Fitting a nanobody to a YgjP-like metallopeptidase domain

How does a binder grip a surface where oily side chains lie beside charged ones? Burying hydrocarbon pays only if the shapes fit, and taking water from a charge costs energy unless a partner replaces it. That is the problem posed by this largely helical site on a YgjP-like metallopeptidase domain-containing protein from the Patescibacteria group.

The target sequence is: MDSNPYAPQGLARFRHRAKHLVLSRLAHYNALYGFRWERVSIRDQRTRWGSCSSTGTLSFNWRIAVIPAELADYVIVHELCHLKHLDHSSDFWAMVERAIPHHRACRRALRQIDRLIASRV

The starting nanobody is: DVQLQASGGGSVQAGGSLRLSCVASQNIIRISILGWYRQVPGSQRERVALIVGEYIKYAGSVEGRFTISRDNAKNSIYLQMNNLKPEDSAVYYCRALFSSDYWGQGTQVTVSS

Computed backbone of the complex, before any changes:
């Protein structure tokens, strides 16, 4: 089935979907924040869901396209808020909470997804 | 508190089919890591199938024979089990994990040769 993102033939399609998803949801959430970013990049790094560089590049793992939408939104808002705060201070989390009140639950769920996907069945 | 109600187990001859259902008491299926697990007495519970978002994974021993699915509108998870074998006999548990870890009560599947 073409629905398996870890099958070789599916990866390119999910990268494209991830880019579309991220650009759409960034625009949506940025109505609240009014930030500017320089660039959006889709990556295949298993160690993280997203990142924000000091130069304004927002990077996202392609898997963001296949996890539940609420978790994808959390990752997107998390990196968007790093445009203002590069640390994880109370001010940073207060900013994330404006859009994602249940962000702690989202973080926990993403960690469990990493563990379950990485483990052998 | 969220309750998961598993059903659909029973006795069947080898080669037969069963469909398991699991209904959640709250609307959590869309956002959760969902799975079916099974346990034979004296063994650890093993993962049979996993679904989260669009990602689906099966244990090698059931791939091609079992299908996990969900219906978000009905808060339900399903496991279609085809070409059943005696080694598939076990108690089957559904699981929903998000911030909390919820398990169904189990439903017995018995496959006779």
């Amino acid at each position: 089935m073409d629905s398996n993102p870890y099958a070789p033939q599916g990866l390119a399609r999910f990268r494209h979907r991830a880019k579309h998803l991220v650009l759409s949801r960034l625009a949506h959430y940025n109505a609240l924040y009014g930030f500017r970013w320089e660039r959006v990049s889709i990556r295949d790094q298993r160690t993280r869901w997203g990142s924000c560089s000091s130069t304004g590049t927002l990077s996202f793992n392609w898997r963001i396209a296949v996890i539940p939408a609420e978790l994808a939104d959390y990752v997107i808002v998390h990196e968007l808020c790093h445009l203002k705060h590069l640390d994880h201070s109370s001010d940073f989390w207060a900013m994330v909470e404006r859009a994602i009140p249940h962000h702690r639950a989202c973080r926990r769920a993403l960690r469990q997804i990493d563990r379950l996907i990485a483990s052998r069945v | 508190d969220v309750q998961l109600q598993a059903s659909g187990g029973g006795s069947v001859q080898a080669g037969g089919s069963l469909r398991l259902s699991c209904v959640a008491s709250q609307n959590i299926i869309r956002i959760s890591i969902l799975g079916w697990y099974r346990q034979v007495p004296g063994s650890q519970r093993e993962r049979v199938a996993l679904i989260v978002g669009e990602y689906i994974k099966y244990a090698g021993s059931v791939e091609g024979r079992f299908t996990i699915s969900r219906d978000n509108a009905k808060n339900s998870i399903y496991l279609q089990m085809n070409n059943l074998k005696p080694e598939d006999s076990a108690v089957y548990y559904c699981r929903a994990l998000f911030s909390s870890d919820y398990w169904g009560q189990g439903t017995q599947v018995t496959v006779s040769s």

Every structure and every verdict on binding here comes from computation, not experiment. Residues are numbered sequentially along each chain, not by an antibody scheme. Each design is made from the best so far, which we call the parent.

The binder's Arg30, in the first binding loop, CDR1, forms a salt bridge with target Glu70. Does Arg30→Ser send predicted binding up, send it down, or leave it flat? Flat, so the parent stays. Serine loses the bridge and only grazes target Pro68. Perhaps water competes so well for these charges that this particular pairing is worth little.

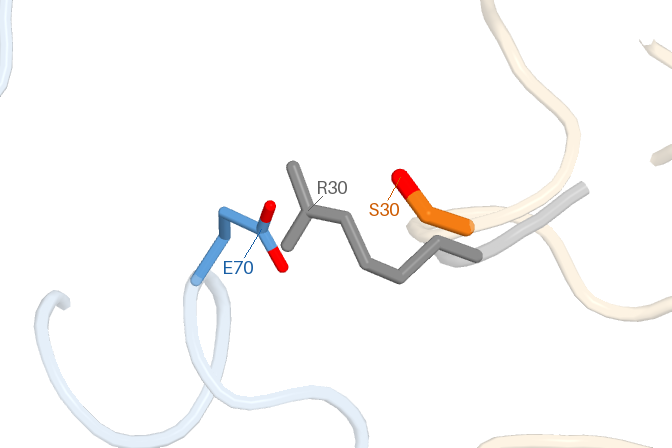
Arg30→Ser is shown with the old side chain gray, the new one orange and target Glu70 blue. The close-ups each come from a single predicted structure, whose polar contacts are dashed; the text counts only contacts that most of the models share.

Next door, the binder's Ile31 rests against the same glutamate. Is Ile31→Tyr expected to hold the target more firmly? No, about as firmly, and isoleucine stays. Tyrosine also lies against Glu70, so a larger uncharged side chain seems to add little.

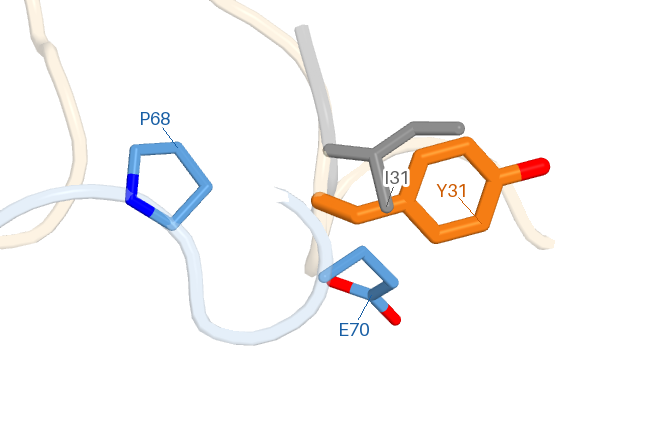
Ile31→Tyr is shown beside target Pro68 and Glu70.

In CDR2, the binder's Gly53 just brushes target Val66, Ile67 and Pro68. Could we order Gly53→Lys without worrying about binding? No, predicted binding falls steeply, and we keep glycine. The complex cannot be modelled reliably, but a likely explanation is that the loop passes too close to the target to admit a side chain.

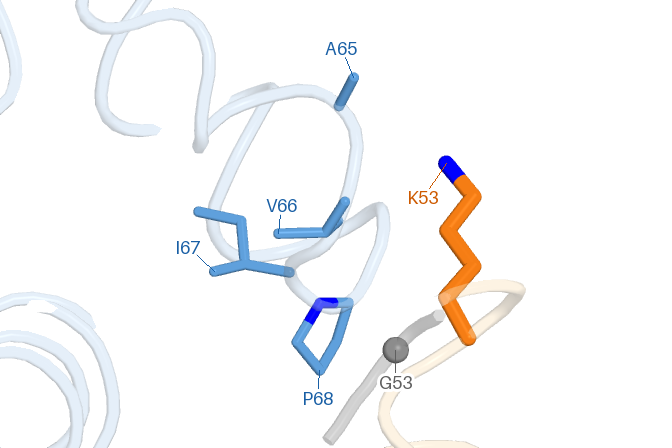
Gly53→Lys is shown with target Ala65, Val66, Ile67 and Pro68.

The binder's Leu97, in CDR3, leans on target Gln112. Does Leu97→Ala make a stronger predicted binder? No, an equivalent one, and the parent stands. Alanine hardly reaches Gln112, which suggests that the leucine contact contributes little.

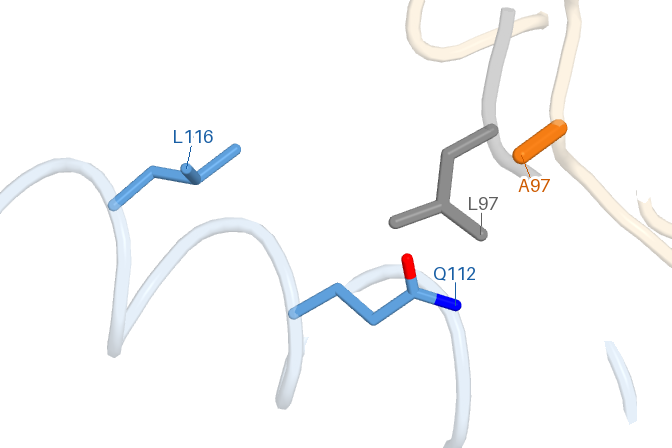
Leu97→Ala is shown near target Gln112 and Leu116.

Its neighbour in the binder, Phe98, nestles among target Leu71, Ala105, Cys106 and Ala109. Is Phe98→Ile a neutral change? No, it is predicted to be detrimental and is dropped. The new contacts are uncertain. Both residues are hydrophobic, but a short, branched side chain probably cannot cover this patch as a flat ring does.

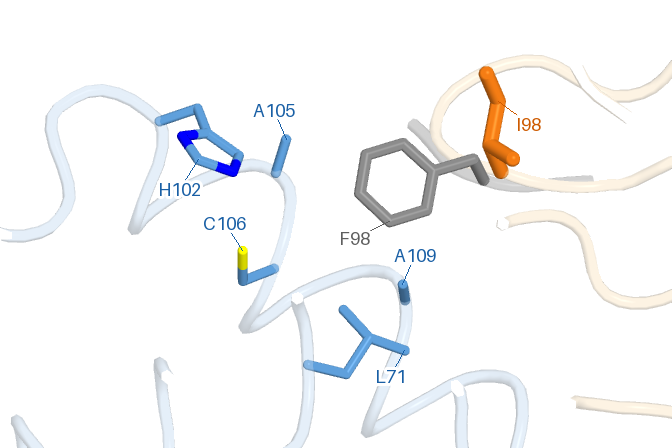
Phe98→Ile is shown among target Leu71, His102, Ala105, Cys106 and Ala109.

Now pair Phe98→Val, at that same patch, with Tyr55→Phe in CDR2, where the binder's tyrosine touches target Pro5, Tyr6 and Ile117. Up, down or flat? Predicted binding goes down, and neither replacement is kept. No dependable structure emerges. The isoleucine result makes valine a suspect, but this design cannot separate its effect from the loss of the tyrosine hydroxyl.

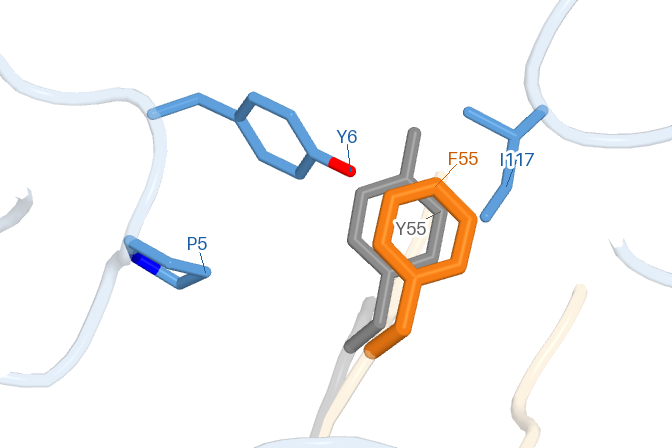
Tyr55→Phe is shown with target Pro5, Tyr6 and Ile117.

The binder's Glu54, in CDR2, makes a salt bridge to target Arg17 and lies against target Val66, their backbones hydrogen bonded. Does Glu54→Met give a firmer modelled grip? No, much the same, so glutamate remains. Methionine gives up the bridge, preserves both interactions with Val66 and adds a backbone hydrogen bond to target Ser3. The backbone pairing may matter more than the charge.

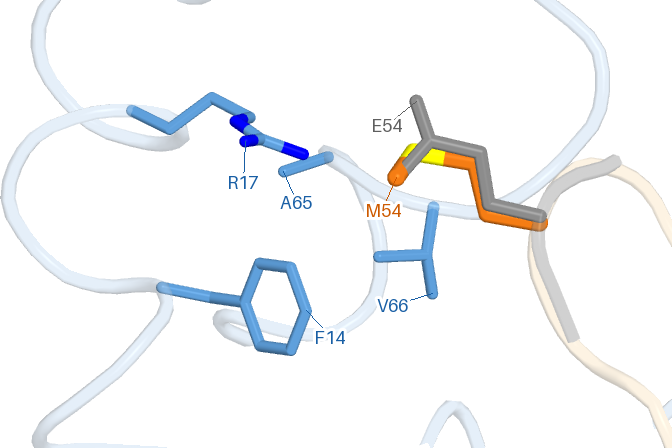
Glu54→Met is shown with target Phe14, Arg17, Ala65 and Val66.

The binder's Ile31 touches target Glu70, while its Leu50, in CDR2, touches target Leu116. Can we safely combine Ile31→Met and Leu50→Arg? No, binding is expected to drop, and both are discarded. The binder's placement is unclear. Putting a charge against leucine is a plausible cost, although neither replacement is tested alone.

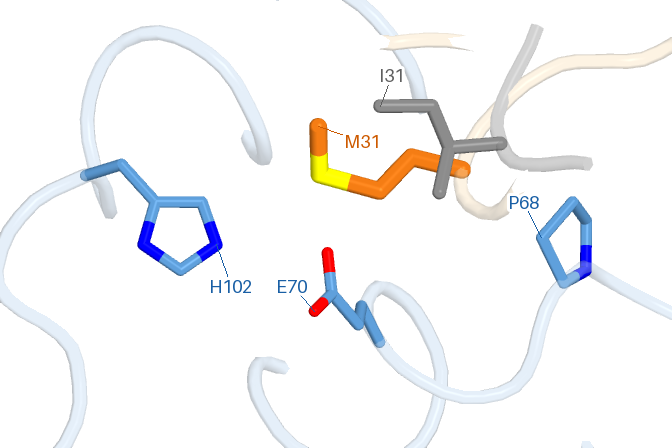
Ile31→Met is shown near target Pro68, Glu70 and His102.

Return to the binder's Gly53, skimming target Val66 through Pro68. Is Gly53→Asp stronger than the parent? No, it is predicted to be far weaker and is set aside, with no trustworthy contacts to inspect. Since both charges fare badly, the likelier issue is space, or a backbone shape that glycine adopts more easily than other residues.

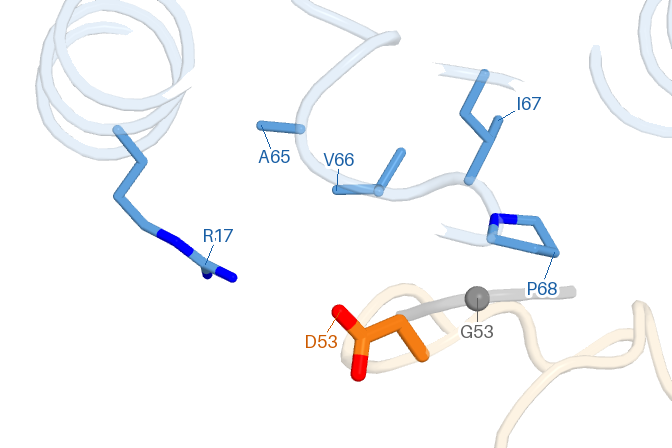
Gly53→Asp is shown with target Arg17 and Ala65 through Pro68.

The binder's Ile33, in CDR1, sits against Gln112, Ile113 and Leu116 on a target helix. Is Ile33→Val neutral for binding? No, the computed effect is harmful, so isoleucine stays. We lack a reliable picture of the result, but valine is a carbon shorter and may leave a gap in closely fitted packing.

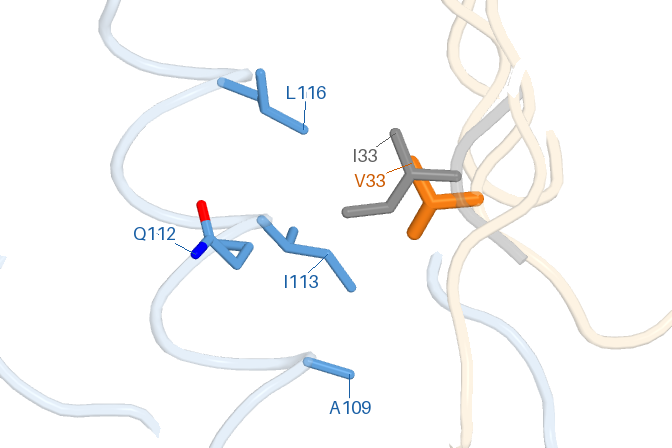
Ile33→Val is shown against target Ala109, Gln112, Ile113 and Leu116.

The binder's Lys57, in CDR2, donates a hydrogen bond to the backbone of target Ser119 and lies along target Val121. Which way does Lys57→Tyr move predicted binding, if at all? Down, and lysine is retained. The geometry is unresolved, though a rigid ring presumably cannot place its hydroxyl where flexible lysine places its amino group.

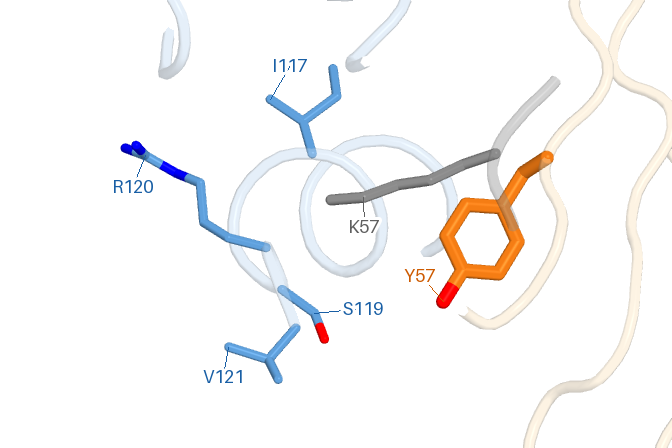
Lys57→Tyr is shown with target Ile117, Ser119, Arg120 and Val121.

Also in CDR2, the binder's Val52 meets target Pro68 and Ile113. Would Val52→Met hold the target more firmly? No, less firmly by prediction, so we keep valine. With no convincing model of the complex, we can only infer that the longer, more flexible chain fits poorly in a space suited to compact valine.

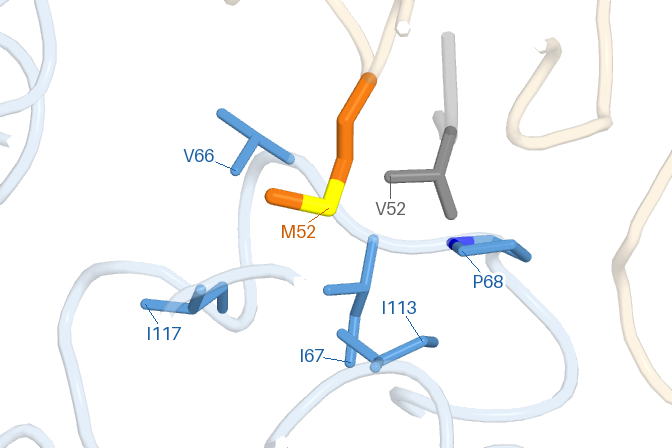
Val52→Met is shown among target Val66, Ile67, Pro68, Ile113 and Ile117.

Consider the binder's Lys57 again, with its bond to the target's Ser119 backbone. Could we order Lys57→Phe and expect no loss? No, predicted binding drops sharply, and the parent is unchanged. Where the ring settles is uncertain, but it cannot donate that hydrogen bond at all, which may explain why it fares worse than tyrosine.

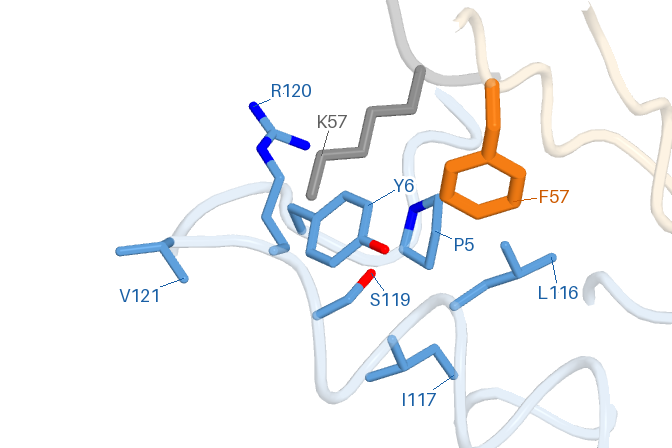
Lys57→Phe is shown with target residues including Ile117, Ser119 and Val121.

The binder's Ile31 still contacts target Glu70, and its Leu97 target Gln112. Do Ile31→Arg and Leu97→Tyr together make a stronger binder? Yes, a far stronger one by prediction, and this becomes the parent. Arg31 forms a salt bridge with Glu70 while the binder's Arg30 loses its own, and Tyr97 lies against Gln112. The bridge may be better placed from position 31, and the ring may cover the glutamine more fully, but neither replacement can claim the credit alone.

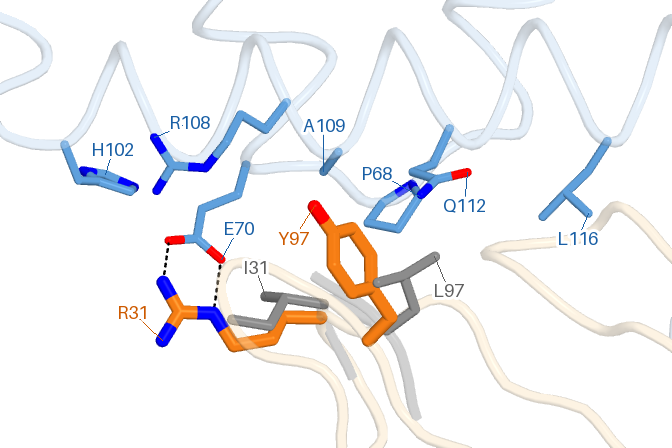
Ile31→Arg and Leu97→Tyr are shown with target residues including Glu70 and Gln112.

In this parent, Ile33 meets target Gln112, Ile113 and Leu116, and Phe98 meets target Leu71, His102, Ala105, Cys106 and Ala109. Is Ile33→Val with Phe98→Tyr a neutral change? No, it is predicted to be severely detrimental, and neither is carried forward. The arrangement is too uncertain to read. Valine already hurt on its own in the earlier parent, and a hydroxyl in the mostly nonpolar patch may add a penalty.

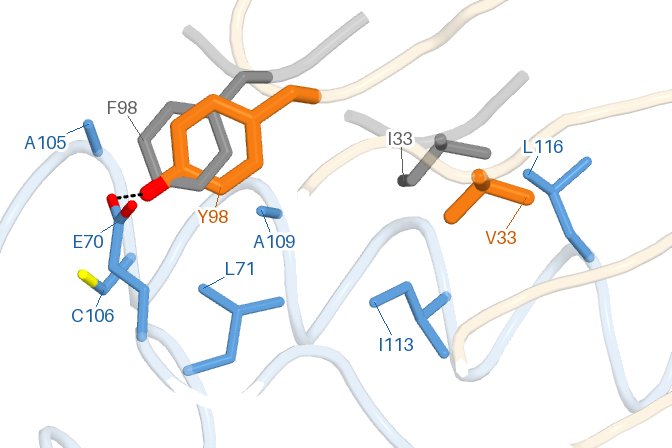
Ile33→Val and Phe98→Tyr are shown with target residues including Leu71, Cys106, Ile113 and Leu116.

What about Gly53→Pro, where the binder passes lightly over target Val66, Ile67 and Pro68: up, down or flat? Far down in predicted binding, so glycine stays. Again no reliable complex appears. Proline is uncharged but adds bulk and restricts the backbone, supporting the idea that this position needs glycine's smallness or freedom.

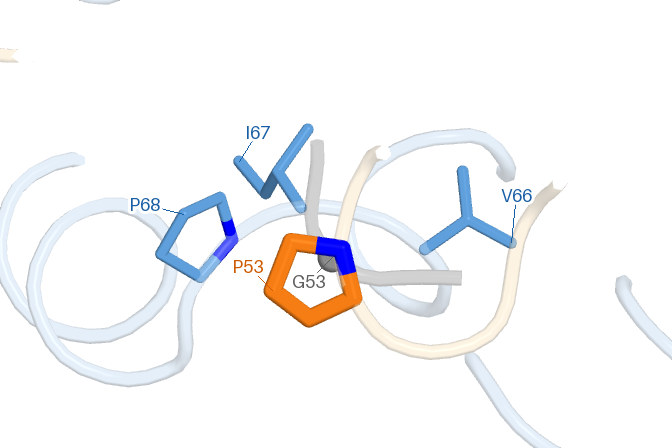
Gly53→Pro is shown beside target Val66, Ile67 and Pro68.

The binder's Leu50 rests on target Leu116. Does Leu50→Trp leave the target more firmly bound? Yes, more firmly in the prediction, and tryptophan joins the parent. Its broad ring keeps Leu116 and reaches target Ile117, while the binder's Tyr55 gains contacts with target Arg63, Val66 and Ile67. Added hydrophobic surface seems to suit this spot, where the earlier arginine brought a charge.

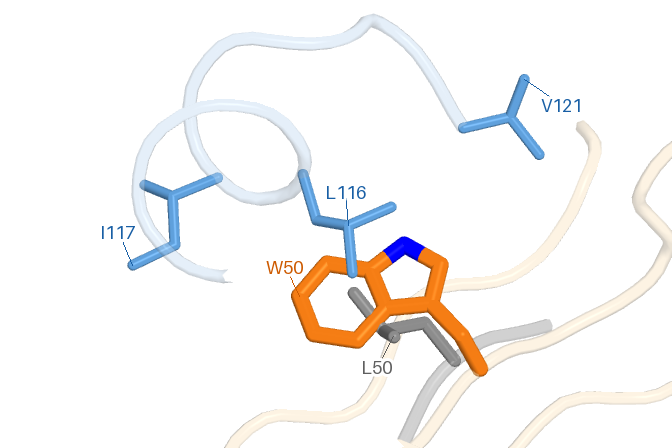
Leu50→Trp is shown with target Leu116, Ile117 and Val121.

The binder's Tyr55 now hydrogen bonds to target Tyr6 and touches that residue along with Arg63, Val66, Ile67 and Ile117. Can we order Tyr55→Ile without fear of losing binding? Yes, binding is expected to improve, and the replacement is kept. Isoleucine contacts only target Val66. The contacts do not explain this gain, a reminder that touching more residues need not make a better interface.

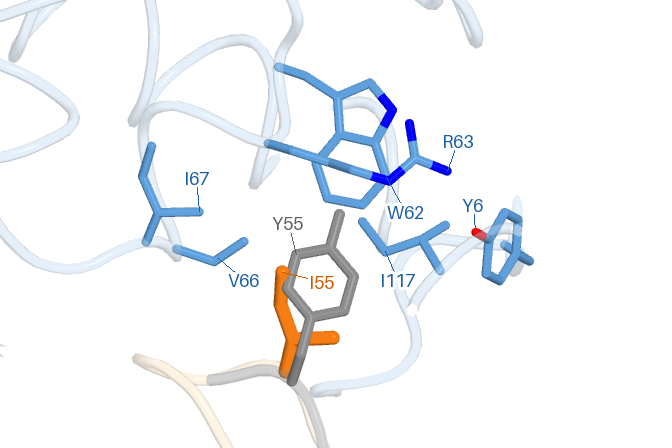
Tyr55→Ile is shown with target Tyr6, Trp62, Arg63, Val66, Ile67 and Ile117.

The best design overall carries Ile31→Arg, Leu50→Trp, Tyr55→Ile and Leu97→Tyr. It is predicted to bind far better than the starting nanobody, and its interface is modelled with confidence.

Its sequence is: DVQLQASGGGSVQAGGSLRLSCVASQNIIRRSILGWYRQVPGSQRERVAWIVGEIIKYAGSVEGRFTISRDNAKNSIYLQMNNLKPEDSAVYYCRAYFSSDYWGQGTQVTVSS

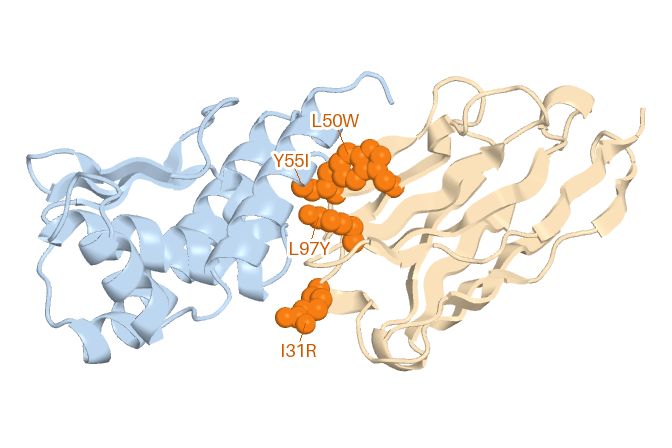
The final complex is shown with the target pale blue, the binder pale orange and the side chains that differ from the start as orange spheres.

So what does this target want? The predictions favor a closely fitted hydrophobic centre: the binder's Ile33 against target Ala109, Gln112 and Ile113, its compact Val52 against Pro68 and Ile113, its broad Trp50 over Leu116 and Ile117, and its Phe98 ring in the patch around Leu71 and Cys106. They favor glycine at binder position 53, and isoleucine over tyrosine at 55.

Around that centre, they favor the binder's Lys57 bonding to the target backbone, and its Arg31 and Tyr97, supported only as a pair, facing target Glu70 and Gln112. The starting salt bridges from binder positions 30 and 54 each appear dispensable. The predictions argue against giving position 53 a side chain, shortening 33, lengthening 52, trading the ring at 98 for a branched chain, or putting an aromatic ring at 57. More tentatively, since the evidence comes from paired replacements, they discourage a charge at 50 and a hydroxyl at 98.